Fitting an antibody to a LytR/CpsA/Psr regulator domain

A surface that mixes carboxylates with hydrophobic side chains poses a chemical problem: a binder must cover the greasy parts without stripping water from charges it cannot pair. Such a site, built from helices, strands and loops, lies on the LytR/CpsA/Psr regulator C-terminal domain-containing protein of Litorihabitans aurantiacus. All structures and binding effects described here are computed, and none has been measured.

Target sequence: MRVLNGASVQGLAGRVGEVVSGDGWTTVVPGNYTSPQPQVSTIFYNNEDLLDEAQALGALLGIEPITELADVPTITVVLRPDFQE

Starting antibody Fv: VH: QVQLPESGPRLVKPSETLSLTCSVSGESISKSFIGITWIRQHPGKGLEWIGNIYIYGKTNYSPSLKTRLTISIDTSKNQFYLRLNSATAADTAVYYCARLRWVRVRGIFYRSNDNVWGQGTTVTVSS VL: DIVMTQSPLSLPVTPGEPASISCRSSQSLLHIFGVSFLDWYLQKPGQSPQLLIYLASNRASGVPDRFSGSGSGTYFTLKISRVEAEDVGVYYCMQSFFYPHTFGQGTKVEIK

Predicted structure:
């Protein structure tokens, strides 16, 4: 999965990636997010087989919108300024 | 049938800690709950969101209460807790807990407060 | 914080007639794909709040079809097609798009 920092908070994606890895998720890649949309933190997944995992991730991180988007390469967490650690 | 009775002291002295419990009956929180939300209602006033907690422990707090507020979970006791330090008369209210659930609209999942709420517990903070 | 403004704040009704309540947010509640993070609650006298409408227009389980929600972005409406005596209470809109989640002031609906 990817965790993308769109919140202008230094090191946020790395720290969130550690939280996710600590809950037993593997292959977590932190990165930066520069698009203005979505305006709130959102989890994207690319097929229905990943829905349960995306929902568990939402409950772990307290991220409400969970959206199917075929164009994401893997489960993708976009962190925005609304996110509270 | 799921129920969320709130409990705790009805009277709290100023500067003391307000402590409430949301007890879950009818199902295990480890199996089917996403989390809960704490909401309060001051005498004769509207509803105020206080904060929430997800079953894995993630919390979100109202900024006006954040420095005094702790929301927690004990899965083994099937309970959620609210602690509000340094109570003042402005904390006098009815306190509710409400179940969080997933909802789906147009292929997007969101969390919404469920139609399962506690009956509310009245807390008075007075000297 | 997002300010939610309801109108009217008091709504006397005659049973059998329609009722309408509006809610305006100080910022857009619109997420991608046209979904708005706006819920409606009813608090009947002496009871806990109950969810009526979620995400602007979706009726919660067990809510009669005389209740409908509409709107998007910053302006939302709750309609009751024919008010019944059991519909009295205080209606609240709430946004869940930004933390903190915020409620409108409430609209008291009562029989005339």
């Amino acid at each position: 999965m990817r965790v993308l920092n769109g919140a202008s908070v230094q090191g946020l994606a790395g720290r969130v990636g550690e939280v996710v890895s600590g809950d037993g998720w593997t292959t977590v890649v932190p990165g930066n997010y520069t698009s203005p949309q979505p305006q709130v933190s959102t989890i994207f997944y690319n097929n229905e087989d990943l829905l349960d995992e995306a929902q568990a991730l939402g409950a772990l991180l307290g991220i409400e919108p969970i959206t199917e988007l075929a164009d994401v390469p893997t489960i993708t967490v976009v962190l925005r300024p609304d996110f509270q650690e | 049938q799921v129920q969320l009775p709130e409990s705790g002291p009805r009277l709290v002295k100023p500067s003391e800690t307000l402590s409430l419990t949301c007890s879950v009956s009818g199902e295990s929180i480890s199996k089917s709950f996403i989390g809960i939300t704490w909401i309060r209602q001051h005498p004769g006033k509207g509803l105020e969101w206080i904060g929430n907690i997800y079953i894995y422990g993630k919390t979100n707090y109202s900024p006006s209460l954040k420095t005094r507020l702790t929301i927690s979970i004990d899965t083994s006791k099937n309970q959620f807790y609210l602690r509000l330090n340094s109570a003042t008369a402005a904390d006098t209210a009815v306190y509710y807990c409400a179940r969080l659930r997933w909802v789906r609209v147009r292929g997007i999942f969101y969390r919404s407060n469920d139609n399962v709420w506690g009956q509310g517990t009245t807390v008075t903070v007075s000297s | 914080d997002i300010v939610m403004t309801q109108s009217p704040l008091s709504l006397p009704v005659t049973p059998g007639e329609p009722a309408s309540i509006s809610c305006r947010s100080s910022q857009s509640l619109l997420h991608i794909f046209g979904v708005s993070f706006l819920d409606w609650y009813l608090q009947k006298p002496g009871q806990s709040p109950q969810l009526l409408i979620y995400l602007a227009s979706n009726r919660a389980s067990g809510v009669p079809d005389r209740f409908s929600g509409s709107g998007s972005g910053t302006y939302f409406t709750l309609k009751i097609s024919r008010v019944e005596a059991e519909d009295v209470g205080v209606y609240y809109c709430m946004q869940s798009f930004f933390y903190p989640h915020t409620f409108g002031q409430g609209t008291k609906v009562e029989i005339k």

The prefixes H: and L: mark the antibody's heavy and light chains, each numbered sequentially, and unprefixed residues belong to the target. Each mutant is built on and compared with the template, the best design so far. The first template is the starting Fv, whose placement on the target is uncertain.

Mutant 1. Combining H:Y54K in CDR-H2 with H:I108L and H:F109Q in CDR-H3 is expected to hurt binding. Two aromatic rings give way to flexible polar chains, but neither design docks reliably, so contacts cannot explain the loss. The template is unchanged.

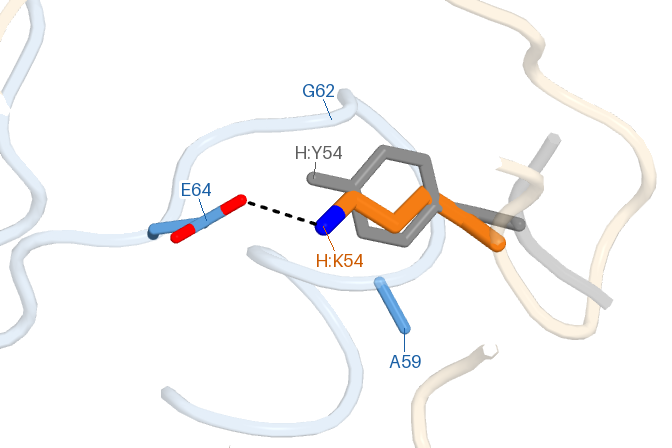
H:Y54K near A59, G62 and E64, with the old side chain gray, the new one orange and target residues blue. Dashes in these pictures mark polar contacts in a single prediction; the text counts only contacts that most of the models share.

Mutant 2. With H:F109S alone, computed binding goes up. A defined complex emerges in which the serine hydrogen-bonds to Q55 on a helix, rests against I66 on a strand and pairs its backbone with that of I66. A small side chain probably lets the two backbones approach. This mutant becomes the template.

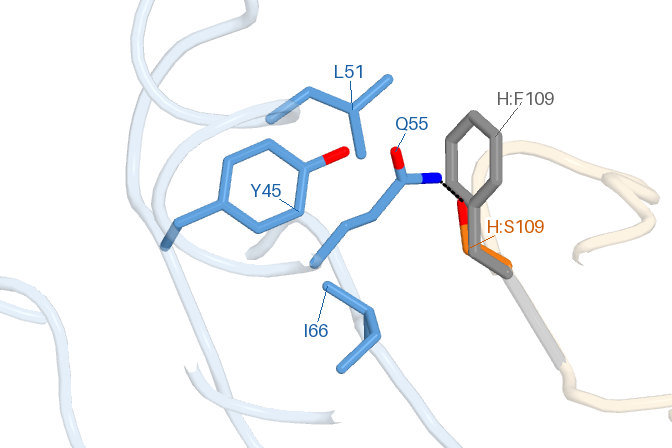
H:F109S with Y45, L51, Q55 and I66.

Mutant 3. The swaps H:Y54R, H:Y61I, L:F97Y and L:F98I bring a large predicted loss. In the template, H:Y54 lies against A59 and G62, H:Y61 grazes Q84, and the two CDR-L3 phenylalanines cover V40, with L:F97 also reaching Q39. Altering so many aromatic surfaces may spoil the fit, and the mutant has no dependable position. It is discarded.

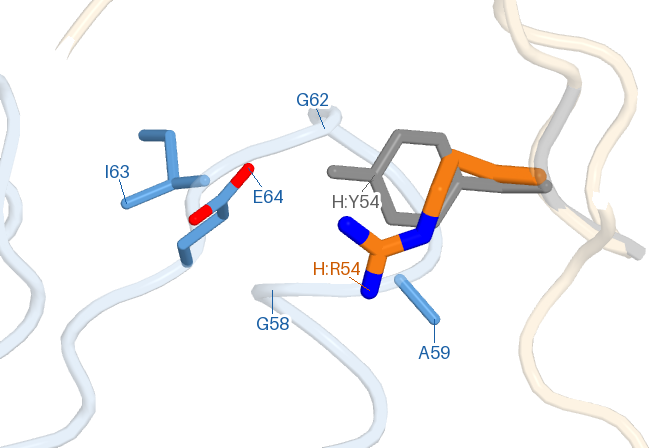
H:Y54R laid onto the template's pose, near A59, G62 and E64.

Mutant 4. Together, H:K58N, H:Y61R and L:F33I are predicted to diminish binding sharply. The template's H:K58 lies along L61 and hydrogen-bonds to the backbone of Q84, beside H:Y61, while L:F33 in CDR-L1 touches T67. Asparagine may be too short to do both of the lysine's jobs, though any of the swaps could explain the uncertain docking. None is kept.

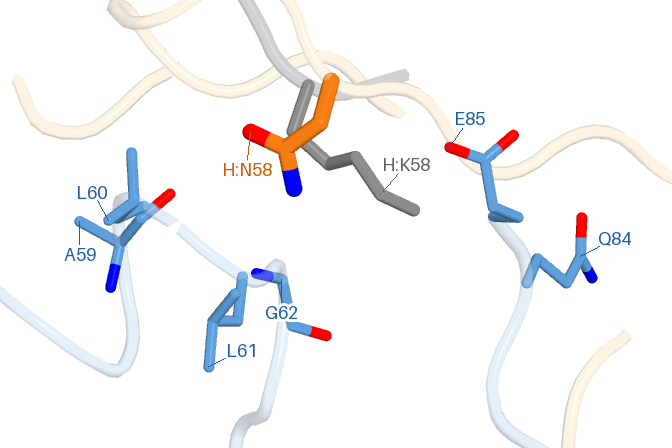
H:K58N with L60, L61, Q84 and E85.

Mutant 5. Computed binding goes far down with H:S109R, L:S28T, L:F37H and L:F97H. Arginine may crowd the serine's place by Q55 and I66, and histidines offer less hydrophobic surface than the rings that meet P65, Q39 and V40. L:S28 only brushes Q39. No clear complex remains, and the template stands.

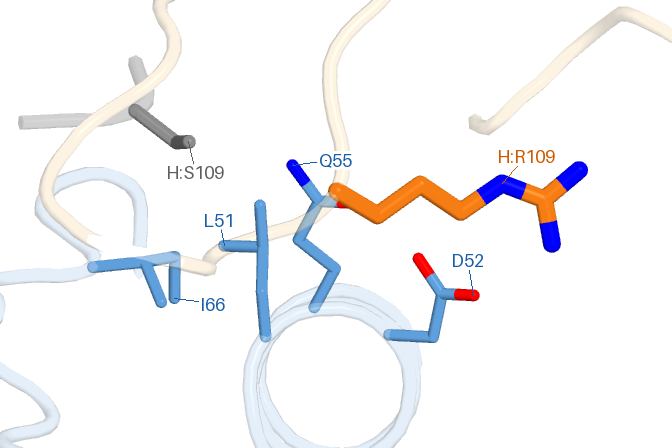
H:S109R laid onto the template's pose, near L51, Q55 and I66.

Mutant 6. The pair H:I108V and H:R111Q leaves predicted binding about the same. Isoleucine leans on T67, whereas valine only skims I66 and T67. Glutamine stays against E64 but cannot form arginine's salt bridge. A new hydrogen bond from H:Y110 and a contact from L:Y99, both to E64, may compensate. The template is retained.

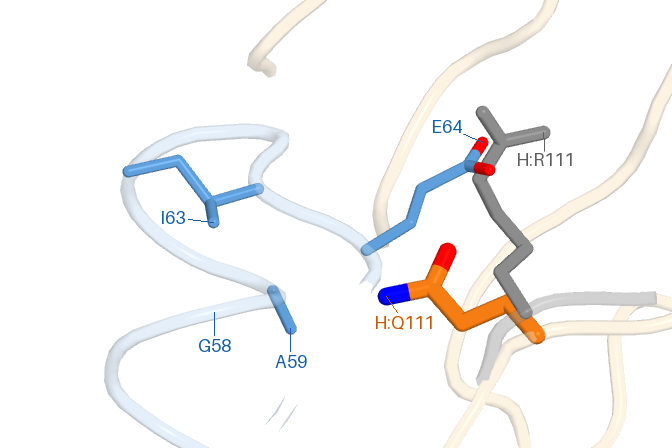
H:R111Q with A59, I63 and E64.

Mutant 7. Introducing H:S109E and L:I32H is expected to reduce affinity greatly. Glutamate puts bulk and negative charge where serine meets Q55 and I66, on an already acidic target. Histidine replaces an isoleucine touching F44 and T67. Either change could unsettle the complex, and both are dropped.

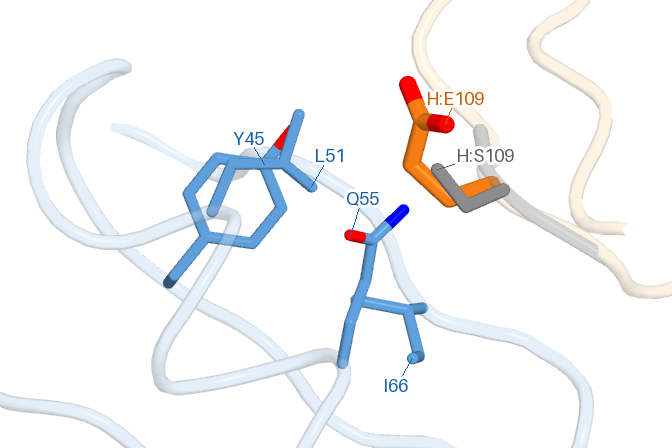
H:S109E with Y45, L51, Q55 and I66.

Mutant 8. A large predicted loss follows H:I108K and L:F97R. The old residues lie against T67 and against Q39 and V40, respectively, and the mutant finds no reliable placement. Positive charge seems a poor substitute for hydrophobic contact at these uncharged spots. The template stays.

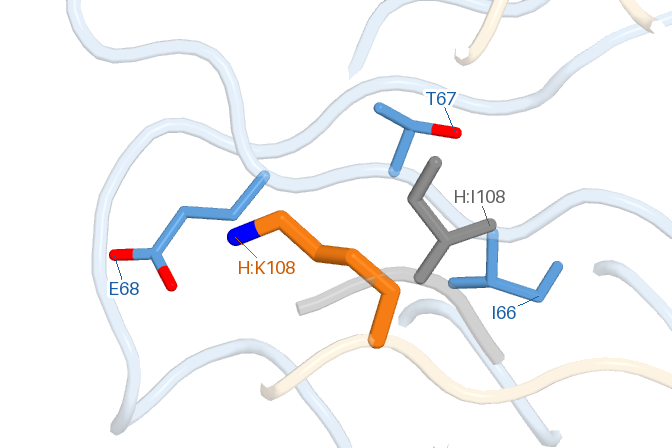
H:I108K laid onto the template's pose, near I66, T67 and E68.

Mutant 9. The swaps H:Y56K and L:H31F are predicted to boost binding strongly. Where tyrosine touches A59, lysine lies along L60 and D23 and forms a salt bridge with the latter. Phenylalanine keeps histidine's contacts with P38, T42 and P65 and adds V40, plausibly suiting this largely nonpolar patch. Elsewhere, H:K58 reaches F83, the H:Y61 backbone hydrogen-bonds to Q84, and H:S109 settles against Q55. The two swaps cannot be credited separately, and both enter the template.

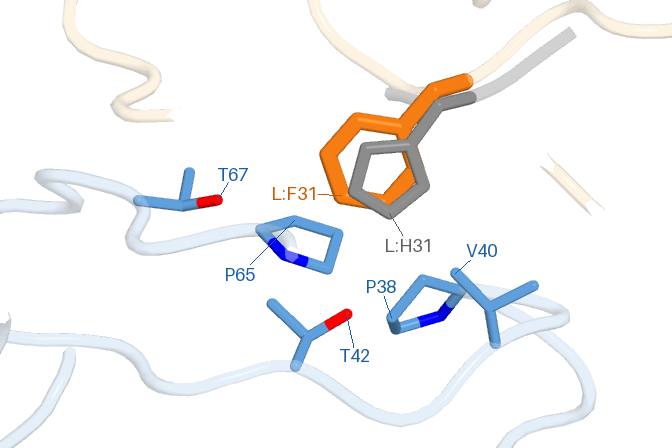
L:H31F with P38, V40, T42 and P65.

Mutant 10. With H:I108E, H:S109D and L:F33L, computed binding goes down steeply. Adjacent carboxylates replace residues that meet T67, Q55 and I66, and leucine replaces a ring on T67. Repulsion from nearby E64 and E68 may explain why docking becomes uncertain. The mutant is set aside.

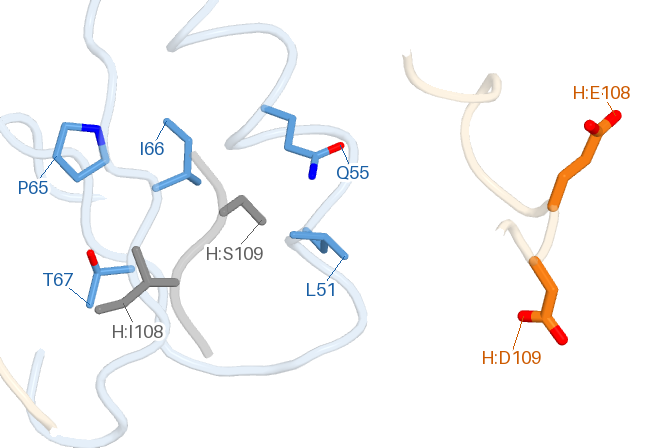
H:S109D and H:I108E laid onto the template's pose, near Q55, I66 and T67.

Mutant 11. The set H:R104G, H:I108F, H:S109G and L:Y99Q is expected to hurt binding badly. It removes an arginine that hydrogen-bonds to Y45, touches L51 and pairs with E68, along with the hydroxyls of H:S109 and L:Y99, which hydrogen-bond to Q55 and E64. It also adds bulk beside T67. The glycines may loosen CDR-H3 as well. No convincing complex results, so the template holds.

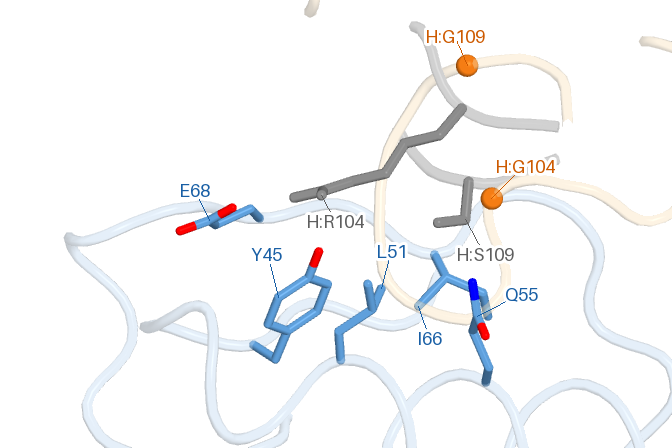
H:S109G and H:R104G laid onto the template's pose, near Y45, Q55, I66 and E68.

Mutant 12. On its own, L:I32Q makes no real difference to computed binding. Isoleucine touches T67 in this template, while glutamine touches F44 instead, apparently an even trade. The swap is not adopted here.

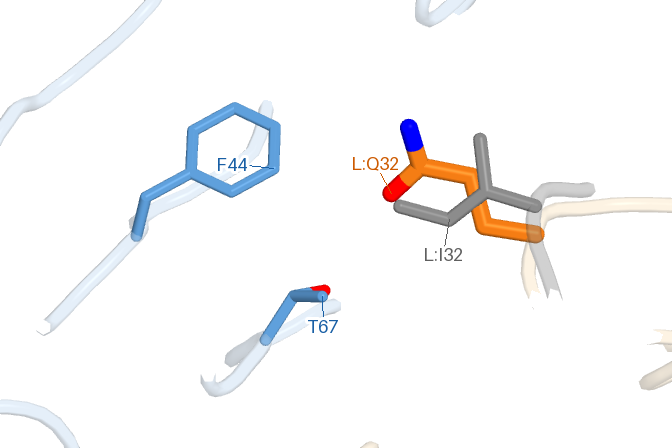
L:I32Q with F44 and T67.

Mutant 13. Combining H:S32R, H:G107K, H:R111L and L:I32Q is expected to enhance affinity greatly. H:K107 keeps glycine's backbone hydrogen bond with E68 and adds side-chain contact and a salt bridge. H:L111 remains against E64 without arginine's charge pairing. E64 loses its hydrogen bond to L:Y99 but gains one to H:N52 and a contact with H:Y54. L:Q32 touches F44 and now hydrogen-bonds to T67, while residue H:32 in CDR-H1 makes no lasting contact before or after. The new salt bridge is a plausible contributor, though it is not tested alone. The template takes all four swaps.

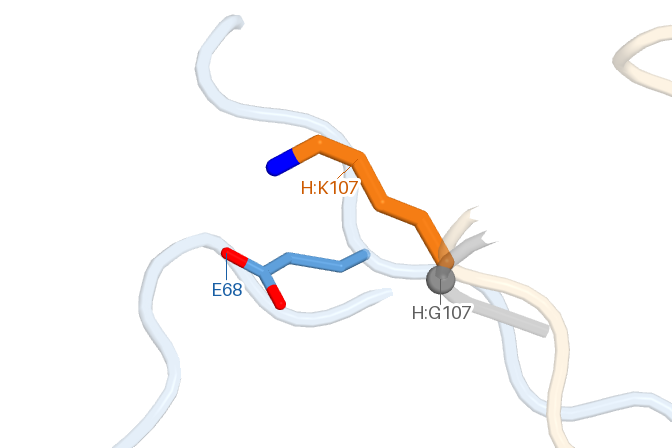
H:G107K with E68.

Mutant 14. Computed binding goes down heavily with H:Y61K, H:R104E and H:Y110K. The charge reversal puts glutamate where arginine pairs with E68, which probably causes repulsion. The tyrosines being replaced engage Q84 through the backbone (H:Y61) and E64 and P65 (H:Y110). The mutant lacks a settled position and is not carried forward.

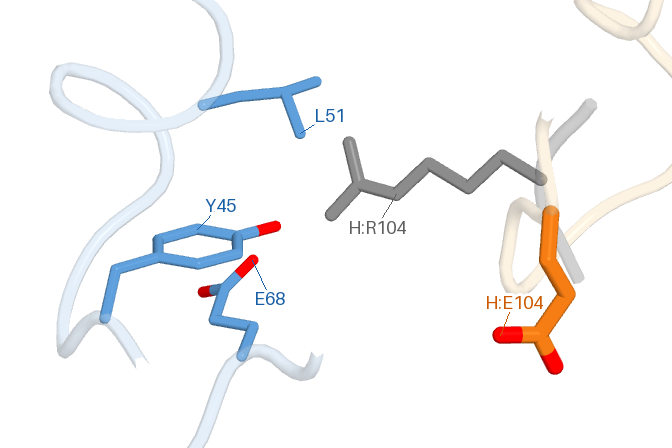
H:R104E laid onto the template's pose, near Y45, L51 and E68.

Mutant 15. The swaps H:K107Y and L:F37Y give a large predicted loss. Tyrosine cannot reproduce lysine's salt bridge with E68, and the other swap adds a hydroxyl to a ring resting on P65. Either could account for the unreliable docking. The template is unchanged.

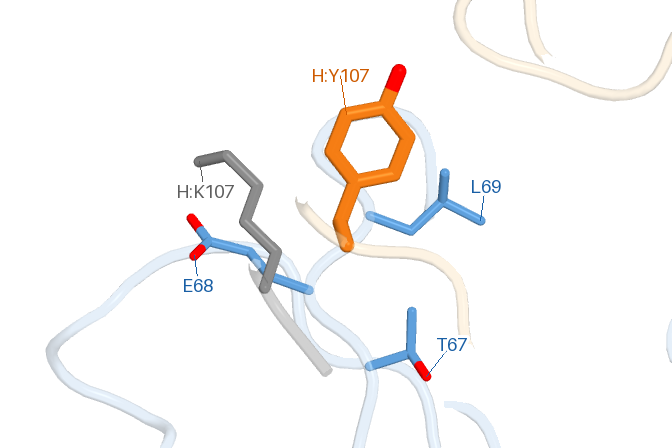
H:K107Y with T67, E68 and L69.

Mutant 16. Making H:K58E, L:F31L, L:F97W and L:F98R is predicted to diminish binding severely. Glutamate cannot donate lysine's hydrogen bond to the Q84 backbone, and the light-chain swaps reshape the aromatic cluster around V40. With separate patches disturbed and no clear complex, the cause is unresolved. None of the swaps is kept.

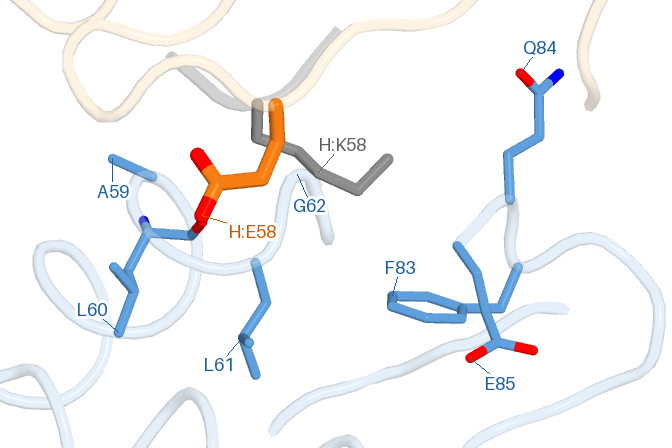
H:K58E laid onto the template's pose, near L61, F83, Q84 and E85.

Mutant 17. Together, H:N52Y, H:Y61M, H:Y110H and H:L111N are expected to reduce affinity markedly. H:N52 and H:Y110 hydrogen-bond to E64, H:L111 lies against it, and the H:Y61 backbone engages Q84. Rebuilding so much around one glutamate may be what leaves the docking in doubt. The template remains.

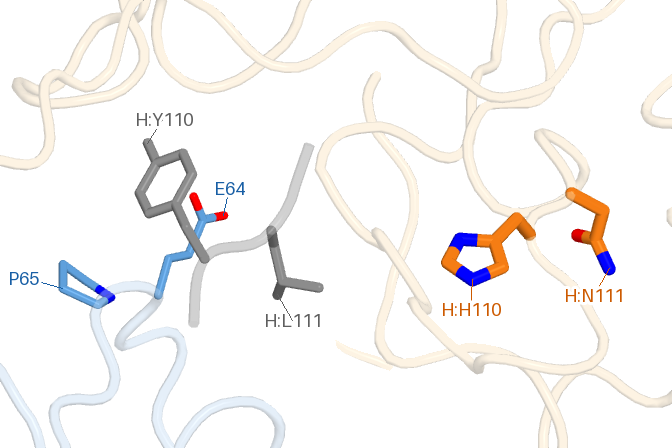
H:Y110H and H:L111N laid onto the template's pose, near E64 and P65.

Mutant 18. The swaps H:F33K, H:I108V and H:Y110R yield a predicted gain. Arginine trades tyrosine's hydrogen bond to E64 and contact with P65 for a salt bridge with E64. Valine again only skims I66 and T67, and neither residue at H:33 touches the target steadily. L:F97 regains Q39, while H:S109 loses its hydrogen bond to Q55 and H:R104 leaves L51. Charge pairing may outweigh these losses, but no swap is isolated. This mutant becomes the template.

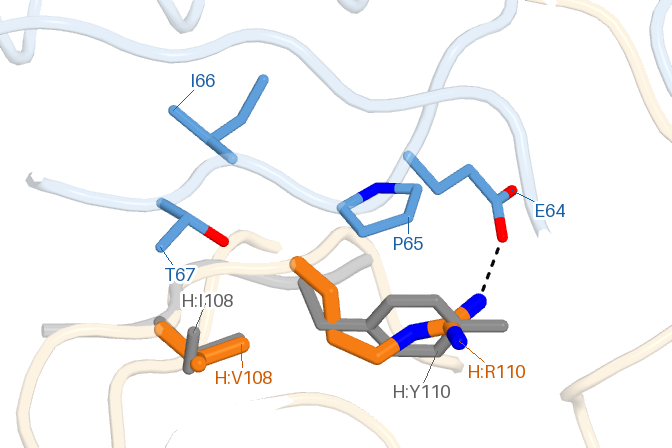
H:Y110R and H:I108V with E64, P65, I66 and T67.

Mutant 18 is the best design overall, with a well-defined modelled interface and far stronger predicted binding than the starting Fv.

Final sequence: VH: QVQLPESGPRLVKPSETLSLTCSVSGESISKRKIGITWIRQHPGKGLEWIGNIYIKGKTNYSPSLKTRLTISIDTSKNQFYLRLNSATAADTAVYYCARLRWVRVRKVSRLSNDNVWGQGTTVTVSS VL: DIVMTQSPLSLPVTPGEPASISCRSSQSLLFQFGVSFLDWYLQKPGQSPQLLIYLASNRASGVPDRFSGSGSGTYFTLKISRVEAEDVGVYYCMQSFFYPHTFGQGTKVEIK

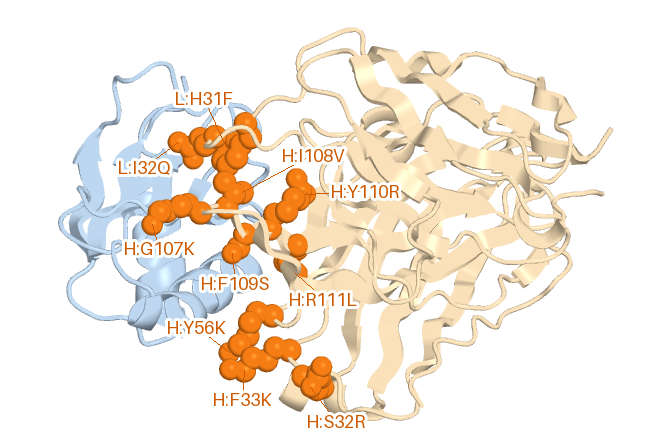
The whole final complex, with the target pale blue, the binder pale orange and side chains that differ from the start as orange spheres.

The predictions favor a binder that follows the target's E64 to E68 stretch with backbone hydrogen bonds from H:L111, H:S109 and H:K107. Serine at H:109 is the only gain traced to a single swap, and its small size probably helps. Long basic side chains are favored where they meet carboxylates: H:K56 at D23, H:R104 at E48 and E68, H:K107 at E68, and H:R110 at E64. H:N52 and H:Y54 add hydrogen bonds to E64, H:K58 and H:Y61 hold Q84, and H:W102 covers Q55 and I66.

On the light chain, the predictions favor phenylalanines at L:31, L:33, L:37, L:97 and L:98, spread over P38, Q39, V40, P65, T67 and L69, with L:32 accepting isoleucine or glutamine. They disfavor new acidic residues in the heavy-chain loops, bulk or charge at H:109, charge at H:108, and disruption of the aromatic cluster, although most of these warnings rest on combined swaps.